# Fitting a minibinder to protein-ribulosamine 3-kinase

How can one small protein satisfy a surface that mixes oily side chains, charged groups and exposed backbone? Covering hydrophobic groups is generally favorable, but polar groups that lose their water need new partners. This site on protein-ribulosamine 3-kinase from Sordariomycetes poses that problem to an 84-residue minibinder with two helices and three strands.

Target sequence: MEDFHDLEMALPSPARLVRRVLQLHSQISPNAKFGFEVSTFDGIAPHPEGWESSWRIFFSRMVQKSVVTDAAANGTWPELTRAAAHLLKCVVPGLLDPLQNGANPIEPRLVHGDLWAGNIGTDKDTDEIIFLDAGCFYGHNELDLGMWRRYGSQNLGQQYLDEYKRIFPPSDPQADFDDRNRLYSIKFDLNASAGAPSEKNRNT

Starting binder sequence: SKTKKIIKNLYKKIRIVKALIRSTDDEEEKDELLKELFKLQRIFLKYAPDKDNITYGITKDKKTGKYKLLVITPDGKIIIYDLD

This is the structural model for those sequences.
Amino acid sequence: MEDFHDLEMALPSPARLVRRVLQLHSQISPNAKFGFEVSTFDGIAPHPEGWESSWRIFFSRMVQKSVVTDAAANGTWPELTRAAAHLLKCVVPGLLDPLQNGANPIEPRLVHGDLWAGNIGTDKDTDEIIFLDAGCFYGHNELDLGMWRRYGSQNLGQQYLDEYKRIFPPSDPQADFDDRNRLYSIKFDLNASAGAPSEKNRNT
Amino acid sequence: SKTKKIIKNLYKKIRIVKALIRSTDDEEEKDELLKELFKLQRIFLKYAPDKDNITYGITKDKKTGKYKLLVITPDGKIIIYDLD
């Protein structure tokens, strides 16, 4: 009689969740470029449209769109504008350009784009892990791990990061993984500010 | 259709609940909002096409303003449905 999923809220174990995440991340871009065939979103902030051969350029556009969206929702803030410009000019190229300049360049992989506990459930009948509200695009797979740093209060956190890195090692240069993870978490924090406009959501 | 309107309305409610989760500092309130989020997600899955699919997303085409449902099958096939 019932024809709907009975969805379990509790997060799967790190081993089960990471295996399912890597199933998604194993799907490589059909044209070797970053992007997607349709527009997708992170909250109210649109991801860059179209296809891009440079991850650093694509990520920079994502940050720019988040800043523009925040300004539209919360008004212009010179300190944020300066910090974002510094991030885009100095930090982003230094951390992301090496991902494509070395001997083992990253491949564009299908990412969820909003992978936290609220978007992860388990079908009680099939035991399949279901991902919801995906803003999918082909990007650097480590982007999805940025949510796992800042949302650890819902049981995502270091144990899930460790399991992911155990099965799928960090991209070269591997020593930069934690700095890239922090950069990616900053991008998600910026979108959270834009998606919930109020004076108390704006931090320096 | 009516199903498409239901899915779009659920998506709008889901976004509001997520914004509330992000804006609250109270863990007990977060837990209640997370329960409400999953209530909405269960209803969404009732109306979603192809019950065997394991990844769902909703997006809005920036040029046309039209909503689309994104589905990824277990074998990795990407299917995009128009909701308008």
């Amino acid at each position: 009689m019932e024809d709907f999923h009975d969805l379990e809220m509790a997060l799967p174990s790190p081993a089960r969740l990471v295996r399912r995440v890597l199933q998604l991340h194993s799907q490589i871009s059909p044209n070797a470029k970053f992007g997607f065939e349709v527009s997708t979103f992170d909250g109210i902030a649109p991801h860059p449209e179209g296809w891009e051969s440079s991850w650093r350029i694509f990520f920079s556009r994502m940050v720019q769109k988040s800043v523009v969206t925040d300004a539209a929702a919360n008004g212009t803030w010179p300190e944020l504008t300066r910090a974002a410009a510094h991030l885009l000019k100095c930090v982003v190229p230094g951390l992301l350009d090496p991902l494509q300049n070395g001997a083992n360049p990253i491949e564009p992989r299908l990412v969820h784009g909003d992978l936290w506990a609220g978007n992860i459930g388990t079908d009680k009948d099939t035991d399949e892990i279901i991902f919801l509200d995906a803003g999918c695009f082909y990007g650097h797979n480590e982007l999805d791990l940025g949510m796992w740093r800042r949302y650890g209060s819902q049981n995502l956190g270091q144990q899930y990061l460790d399991e992911y890195k155990r099965i799928f090692p960090p991209s070269d240069p591997q020593a930069d993984f934690d700095d890239r993870n922090r950069l990616y978490s900053i991008k998600f924090d910026l979108n959270a500010s834009a998606g919930a406009p109020s004076e108390k959501n704006r931090n320096t | 259709s009516k199903t498409k309107k239901i899915i779009k309305n659920l998506y709008k409610k889901i976004r509001i609940v997520k914004a509330l989760i992000r804006s609250t500092d109270d863990e007990e309130e977060k837990d209640e909002l997370l329960k409400e989020l999953f209530k909405l997600q269960r209803i969404f899955l009732k109306y979603a096409p192809d019950k065997d699919n394991i990844t769902y997303g909703i997006t809005k085409d920036k040029k046309t303003g039209k909503y689309k449902l994104l589905v990824i099958t277990p074998d990795g096939k990407i299917i995009i449905y128009d909701l308008d």

Every structure and outcome here is computed, and none is measured. Each step is compared with the current lead, the best design so far, which is initially the starting binder.

## Step 1: F38L and I54F

Binder F38, in helix 2, rests against target L7, M9, G118 and I120. Binder I54, in strand 1, touches target R20 and I130. What do F38L and I54F do to binding?

Prediction: They weaken it greatly, and the lead stands. L38 reaches only target M9, while F54 keeps its backbone hydrogen bonds but moves its side-chain contact to target E128. Leucine probably underfills the space around position 38, although either change could contribute.

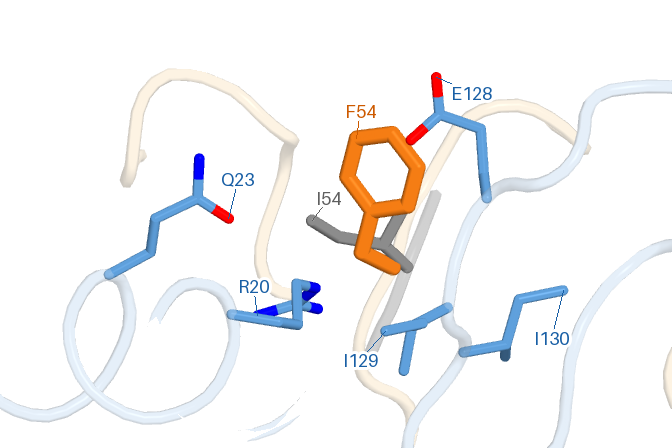
I54F near target R20, E128 and I130, with the old side chain gray, the new one orange and target residues blue. Here and below, any dashes link polar atoms that lie close in one sampled model; some don't hold up in repeat predictions, and the text doesn't count them.

## Step 2: D50P and T55I

Binder loop residue D50 has no steady partner, while T55 in strand 1 hydrogen-bonds to target R20 and touches F131. Say we introduce D50P and T55I. Gain, loss, or no real change in binding?

Prediction: Loss, so neither is kept. I55 contacts target L24, H112, F131, A134 and C136, but binder positions 54 and 55 both lose their hydrogen bonds to target R20. The extra packing may not repay those bonds, or proline may strain the loop.

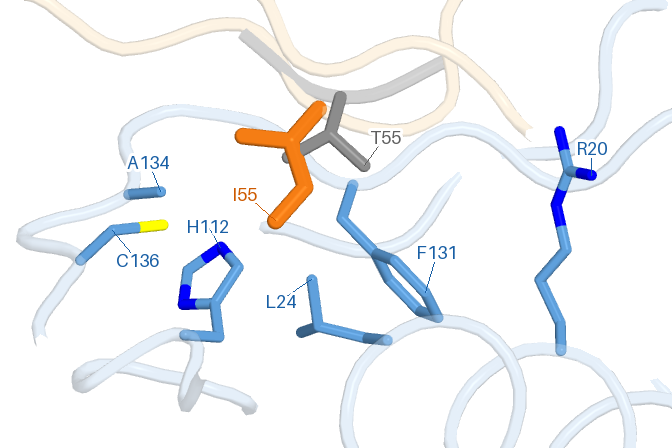
T55I among target R20, L24, H112 and F131.

## Step 3: K18A and L70K

Binder K18, in helix 1, lies against target W116, hydrogen-bonds to N119 and forms a salt bridge with D133. Binder L70, in strand 2, touches target F36 and C136. How does the K18A, L70K variant bind compared with the current lead?

Prediction: Far more weakly, and it is dropped. A18 retains only target W116. K70 touches target F41 and hydrogen-bonds to the backbone of G135 and C136. Removing a polar group from polar surroundings and putting a charge into a hydrophobic patch could both be costly.

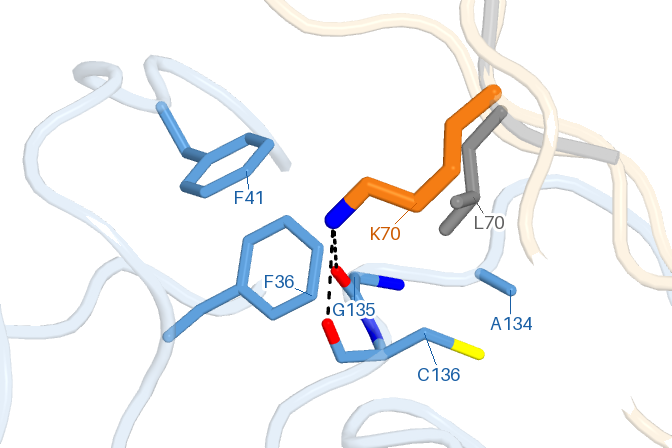
L70K beside target F36, F41, G135 and C136.

## Step 4: K18L and A19R

Binder K18 engages target W116, N119 and D133, whereas its neighbor A19 only grazes target G195. What do K18L and A19R do to binding?

Prediction: They weaken it sharply, leaving the lead in place. L18 touches target W116 alone, and R19 merely brushes target I44, G195 and A196. Together with step 3, this suggests that hydrophobic contact is not enough at position 18, though neither step isolates it.

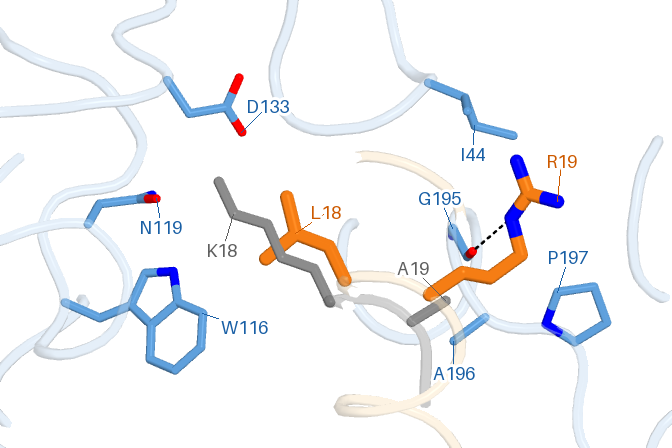
K18L and A19R with target W116, N119, D133 and G195.

## Step 5: D31Q and L34K

In binder helix 2, D31 skims target Q154 and L34 leans on target M9. Suppose the binder carries D31Q and L34K. Gain, loss, or no real change?

Prediction: Loss, and both are discarded. Q31 has no lasting contact, and K34 scarcely reaches target M9 and N155. The likelier cause is lost hydrophobic contact, since methionine suits leucine better than it suits a charged lysine.

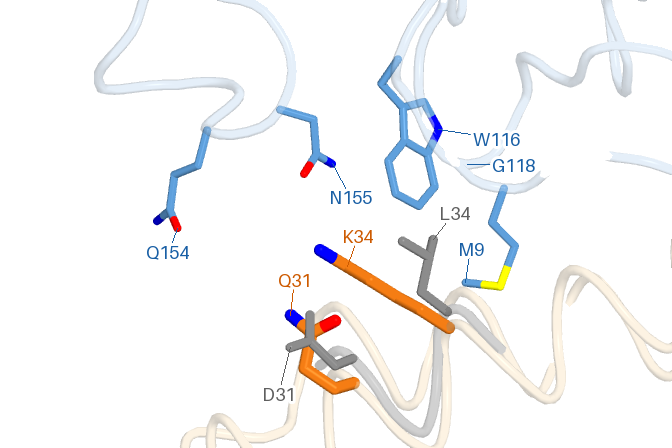
L34K and D31Q near target M9, Q154 and N155.

## Step 6: K51P and I54L

Binder loop residue K51 forms a salt bridge with target D3, and binder I54 touches target R20 and I130. How does the K51P, I54L variant compare with the current lead?

Prediction: It binds about as well, and the lead stays. P51 loses the salt bridge, which may be worth little. L54 shifts to target E128 with its backbone bonds intact. F54 does the same in step 1, which points further suspicion at F38L there.

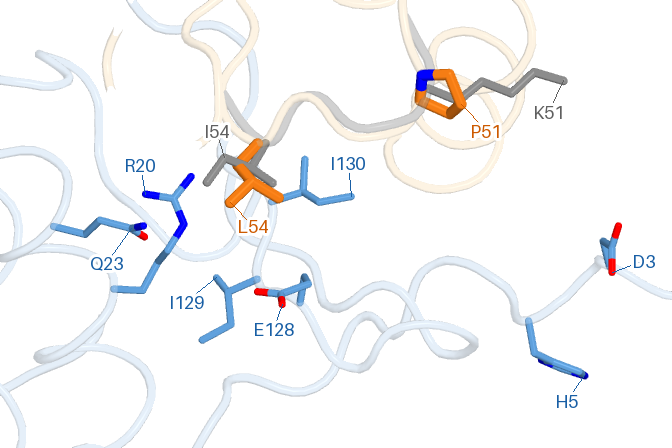
I54L and K51P with target D3, R20, E128 and I130.

## Step 7: R15N and G76T

Binder R15, in helix 1, grazes target G43 and I44. Binder G76, in strand 3, just reaches target Q27. What do R15N and G76T do to binding?

Prediction: Nothing notable, and neither is kept. N15 brushes target D133, while T76 touches target Q23 and Q27 and hydrogen-bonds to the latter. That bond may simply replace one with water.

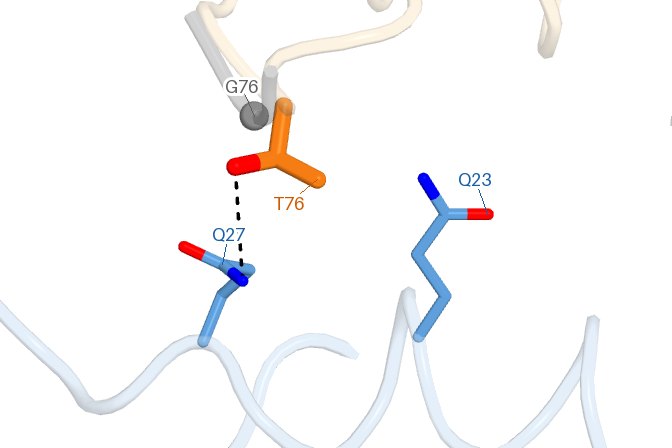
G76T beside target Q23 and Q27.

## Step 8: F44L and I78M

Binder F44, in helix 2, contacts target L132, and binder I78, in strand 3, contacts target F36. Say we make F44L and I78M. Gain, loss, or no real change?

Prediction: A large loss, so the lead holds. L44 still meets target L132, and M78 spans target F36, E37 and V38. However, the whole binder shifts, and its L34 and K35 leave target M9. One or both original side chains may help seat the binder.

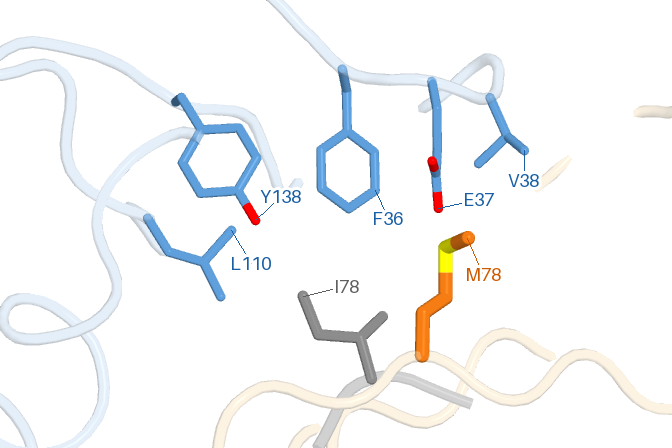
I78M against target F36, E37 and V38.

## Step 9: R15K and I54V

Binder R15 skims target G43 and I44, while binder I54 rests on target R20 and I130. How does the R15K, I54V variant bind relative to the current lead?

Prediction: Much the same, and it is not adopted. K15 only grazes target G43. V54 loses target I130 but keeps its backbone hydrogen bonds to target R20 and F131, which may matter more than the exact side-chain size.

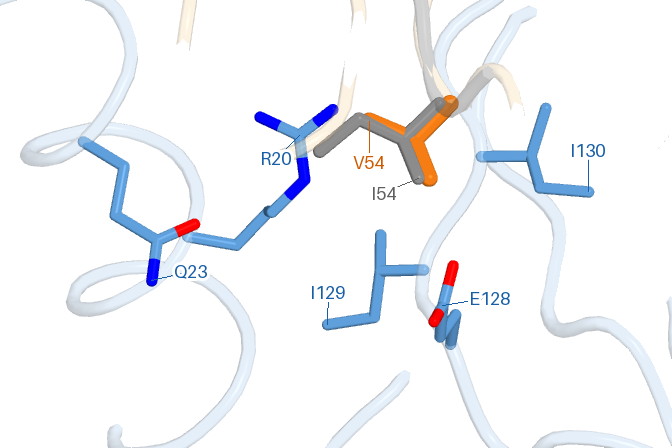
I54V near target R20 and I130.

## Step 10: R22Y and F44I

Binder R22, in helix 1, hydrogen-bonds to target Y151 and touches A192. Binder F44 meets target L132. What do R22Y and F44I do to binding?

Prediction: They weaken it and are set aside. Y22 trades target Y151 for hydrogen bonds to D114 and W116, while I44 makes no steady contact. As in step 8, binder L34 leaves target M9, hinting that the F44 ring helps position helix 2. R22Y may share the blame.

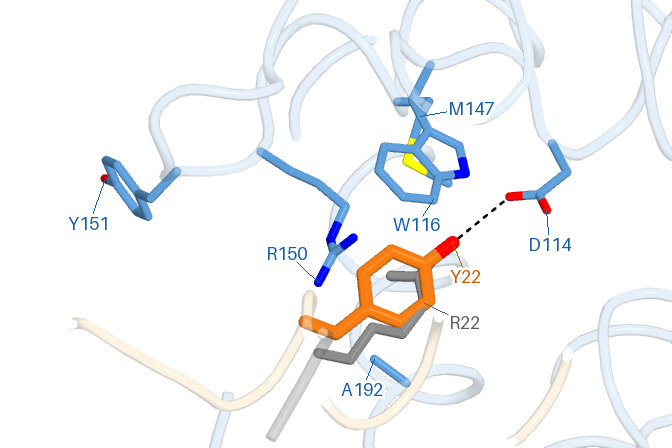
R22Y among target D114, W116, Y151 and A192.

## Step 11: F38L and T59Y

Binder F38 covers target L7, M9, G118 and I120. Binder T59, in strand 1, hydrogen-bonds to the backbone of target S39 and touches T40. With F38L and T59Y, is there a gain, a loss, or no real change?

Prediction: A loss, and the lead remains. L38 keeps target L7 and M9 but misses G118 and I120, while Y59 retains only target T40. Leucine again seems too small to replace the ring, though the lost hydrogen bond is another candidate.

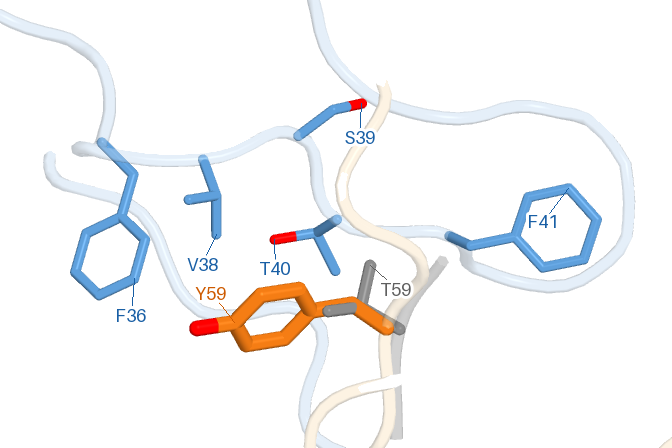
T59Y beside target S39, T40 and F41.

## Step 12: K30Y and T59V

Binder K30, in helix 2, brushes target Q154, and binder T59 engages target S39 and T40. How does the K30Y, T59V variant compare with the current lead?

Prediction: It binds similarly and is not carried forward. Y30 settles against target Q154. V59 touches target T40 but has no hydroxyl to offer S39. Unless Y30 compensates, that hydrogen bond appears dispensable, making F38L the likelier problem in step 11.

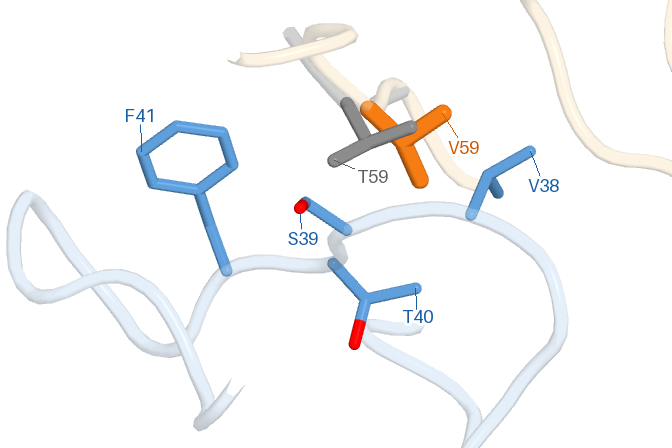
T59V beside target S39 and T40.

## Step 13: R15Q and Q41H

Binder R15 makes only glancing contact with target G43 and I44. Binder Q41, in helix 2, lies against target L132. What do R15Q and Q41H do to binding?

Prediction: They strengthen it, and this variant becomes the current lead. Q15 hydrogen-bonds to target D133. H41 keeps target L132 and adds a hydrogen bond to the backbone of G118, although binder K18 loses its bond to target N119. Both new side chains plausibly have the reach and geometry their partners need, but the credit cannot be divided.

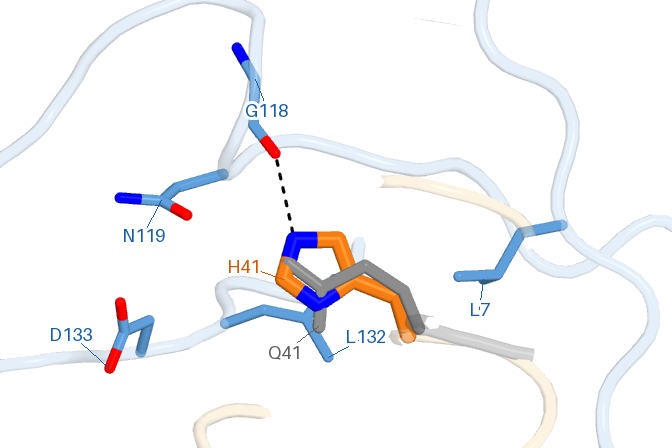
Q41H with target G118, N119 and L132.

## Step 14: K18A and L37F

Binder K18 now forms salt bridges with target D114 and D133 while touching W116. Binder L37, in helix 2, contacts target W116 and G118. Say we introduce K18A and L37F. Gain, loss, or no real change?

Prediction: A large loss, and neither is kept. A18 has no steady partner. F37 keeps leucine's contacts, but binder F38 loses target G118 and I120, and binder H41 loses its hydrogen bond. Removing the long polar side chain probably hurts again, and the bulkier F37 may displace its neighbors.

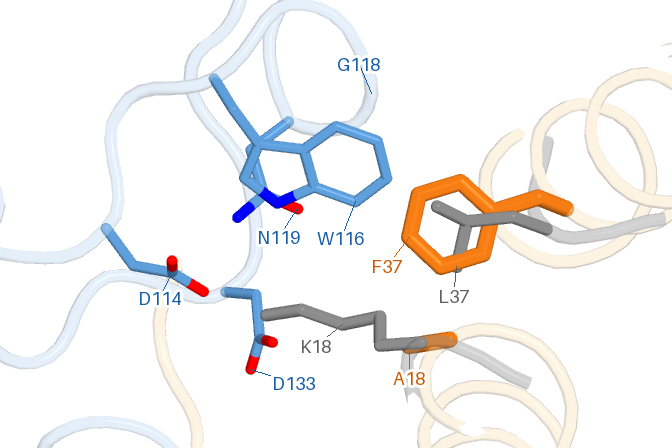
L37F and K18A near target D114, W116, G118 and D133.

## Step 15: I54V and P74K

Binder I54 touches target R20 and makes backbone hydrogen bonds to R20 and F131. The backbone of binder loop residue P74 hydrogen-bonds to target Q23. How does the I54V, P74K variant bind compared with the current lead?

Prediction: More tightly, and it takes over as the lead. K74 exchanges the bond to target Q23 for a salt bridge with E128. V54 keeps its backbone bonds and also touches target I130. Since I54V brings no evident gain in step 9, the new charge pair is the likelier contributor, though it is never tested alone.

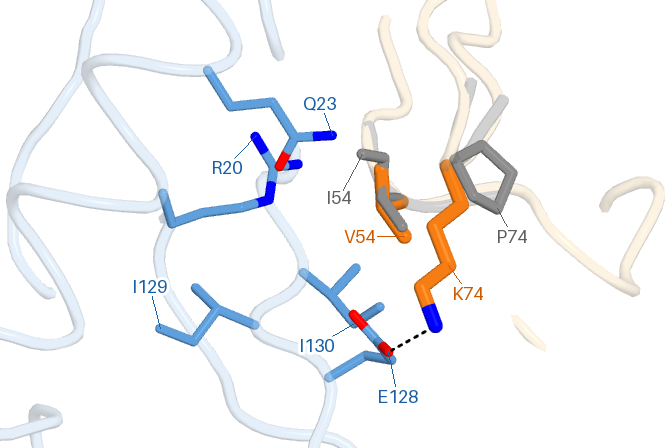
I54V and P74K with target R20, Q23, E128 and I130.

## Step 16: K18E and K60R

Binder K18 pairs with target D114 and D133 and lies on W116. Binder K60, in strand 1, touches target F41. What do K18E and K60R do to binding?

Prediction: Binding holds steady, and the lead is unchanged. R60 keeps target F41. E18 still lies on target W116 but brings negative charge close to both aspartates. The contacts do not explain why this is tolerated. Length and polarity may matter more at position 18 than the sign of the charge.

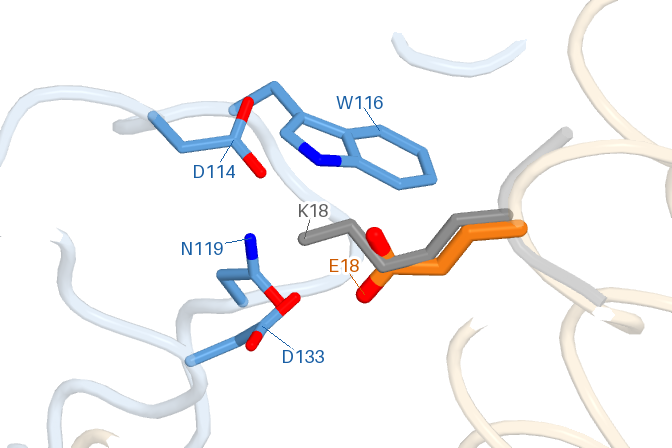
K18E among target D114, W116 and D133.

## Step 17: Y11F and D50Q

Binder Y11, in helix 1, grazes target F41, G43 and D133, while binder D50 now touches target H5. Suppose we make Y11F and D50Q. Gain, loss, or no real change?

Prediction: No real change, so the lead stands. F11 just reaches target D133, and Q50 has no steady contact. Both positions appear peripheral to the interface.

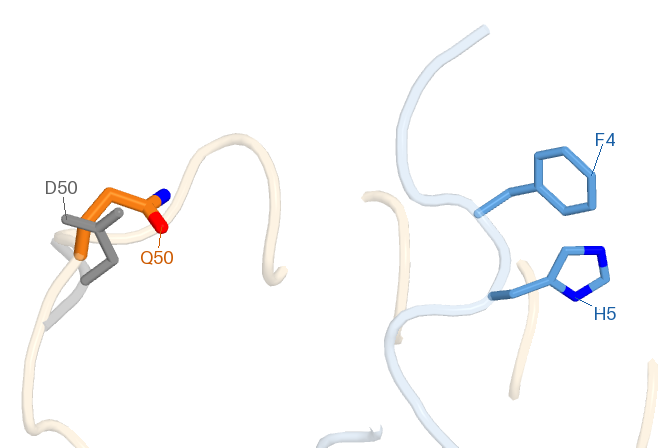
D50Q near target F4 and H5.

## The resulting design

The best design is the lead from step 15. It carries R15Q, Q41H, I54V and P74K, and is predicted to bind far better than the starting binder.

Final sequence: SKTKKIIKNLYKKIQIVKALIRSTDDEEEKDELLKELFKLHRIFLKYAPDKDNVTYGITKDKKTGKYKLLVITKDGKIIIYDLD

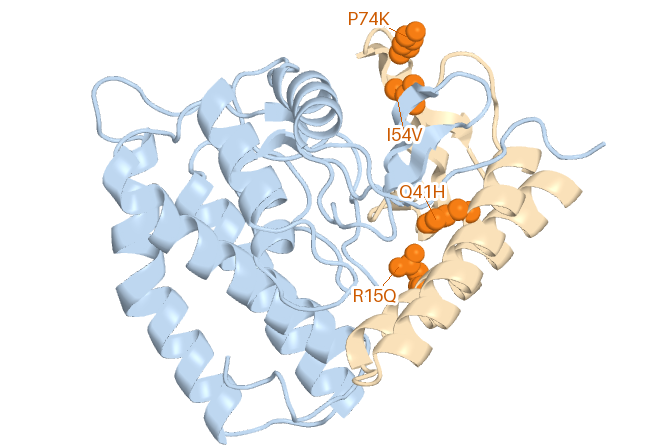
The final complex, with the target pale blue, the binder pale orange and side chains that differ from the start as orange spheres.

## What this target wants from a binder

Because the changes come in pairs, preferences at single positions are inferences. On binder helix 1, the predictions favor long polar side chains facing target D114, W116 and D133, namely glutamine at 15 and lysine at 18, where glutamate is also tolerated. On helix 2, they favor hydrophobic L34 against target M9, aromatic F38 across target L7, M9, G118 and I120, a hydrogen-bonding histidine at 41, and phenylalanine at 44.

Along the binder's strands, they favor backbone pairing from positions 54 and 56 to target F131, D133 and A134, an aliphatic side chain at 54, and threonine at 55 for target R20. Binder L70 and I78 cover target F36, and a lysine at loop position 74 complements target E128.

The changes to avoid are those found in designs with weaker predicted binding, chiefly alanine or leucine at binder position 18, aliphatic replacements for the rings at 38 and 44, lysine at hydrophobic positions 34 and 70, and loss of the hydroxyl at 55.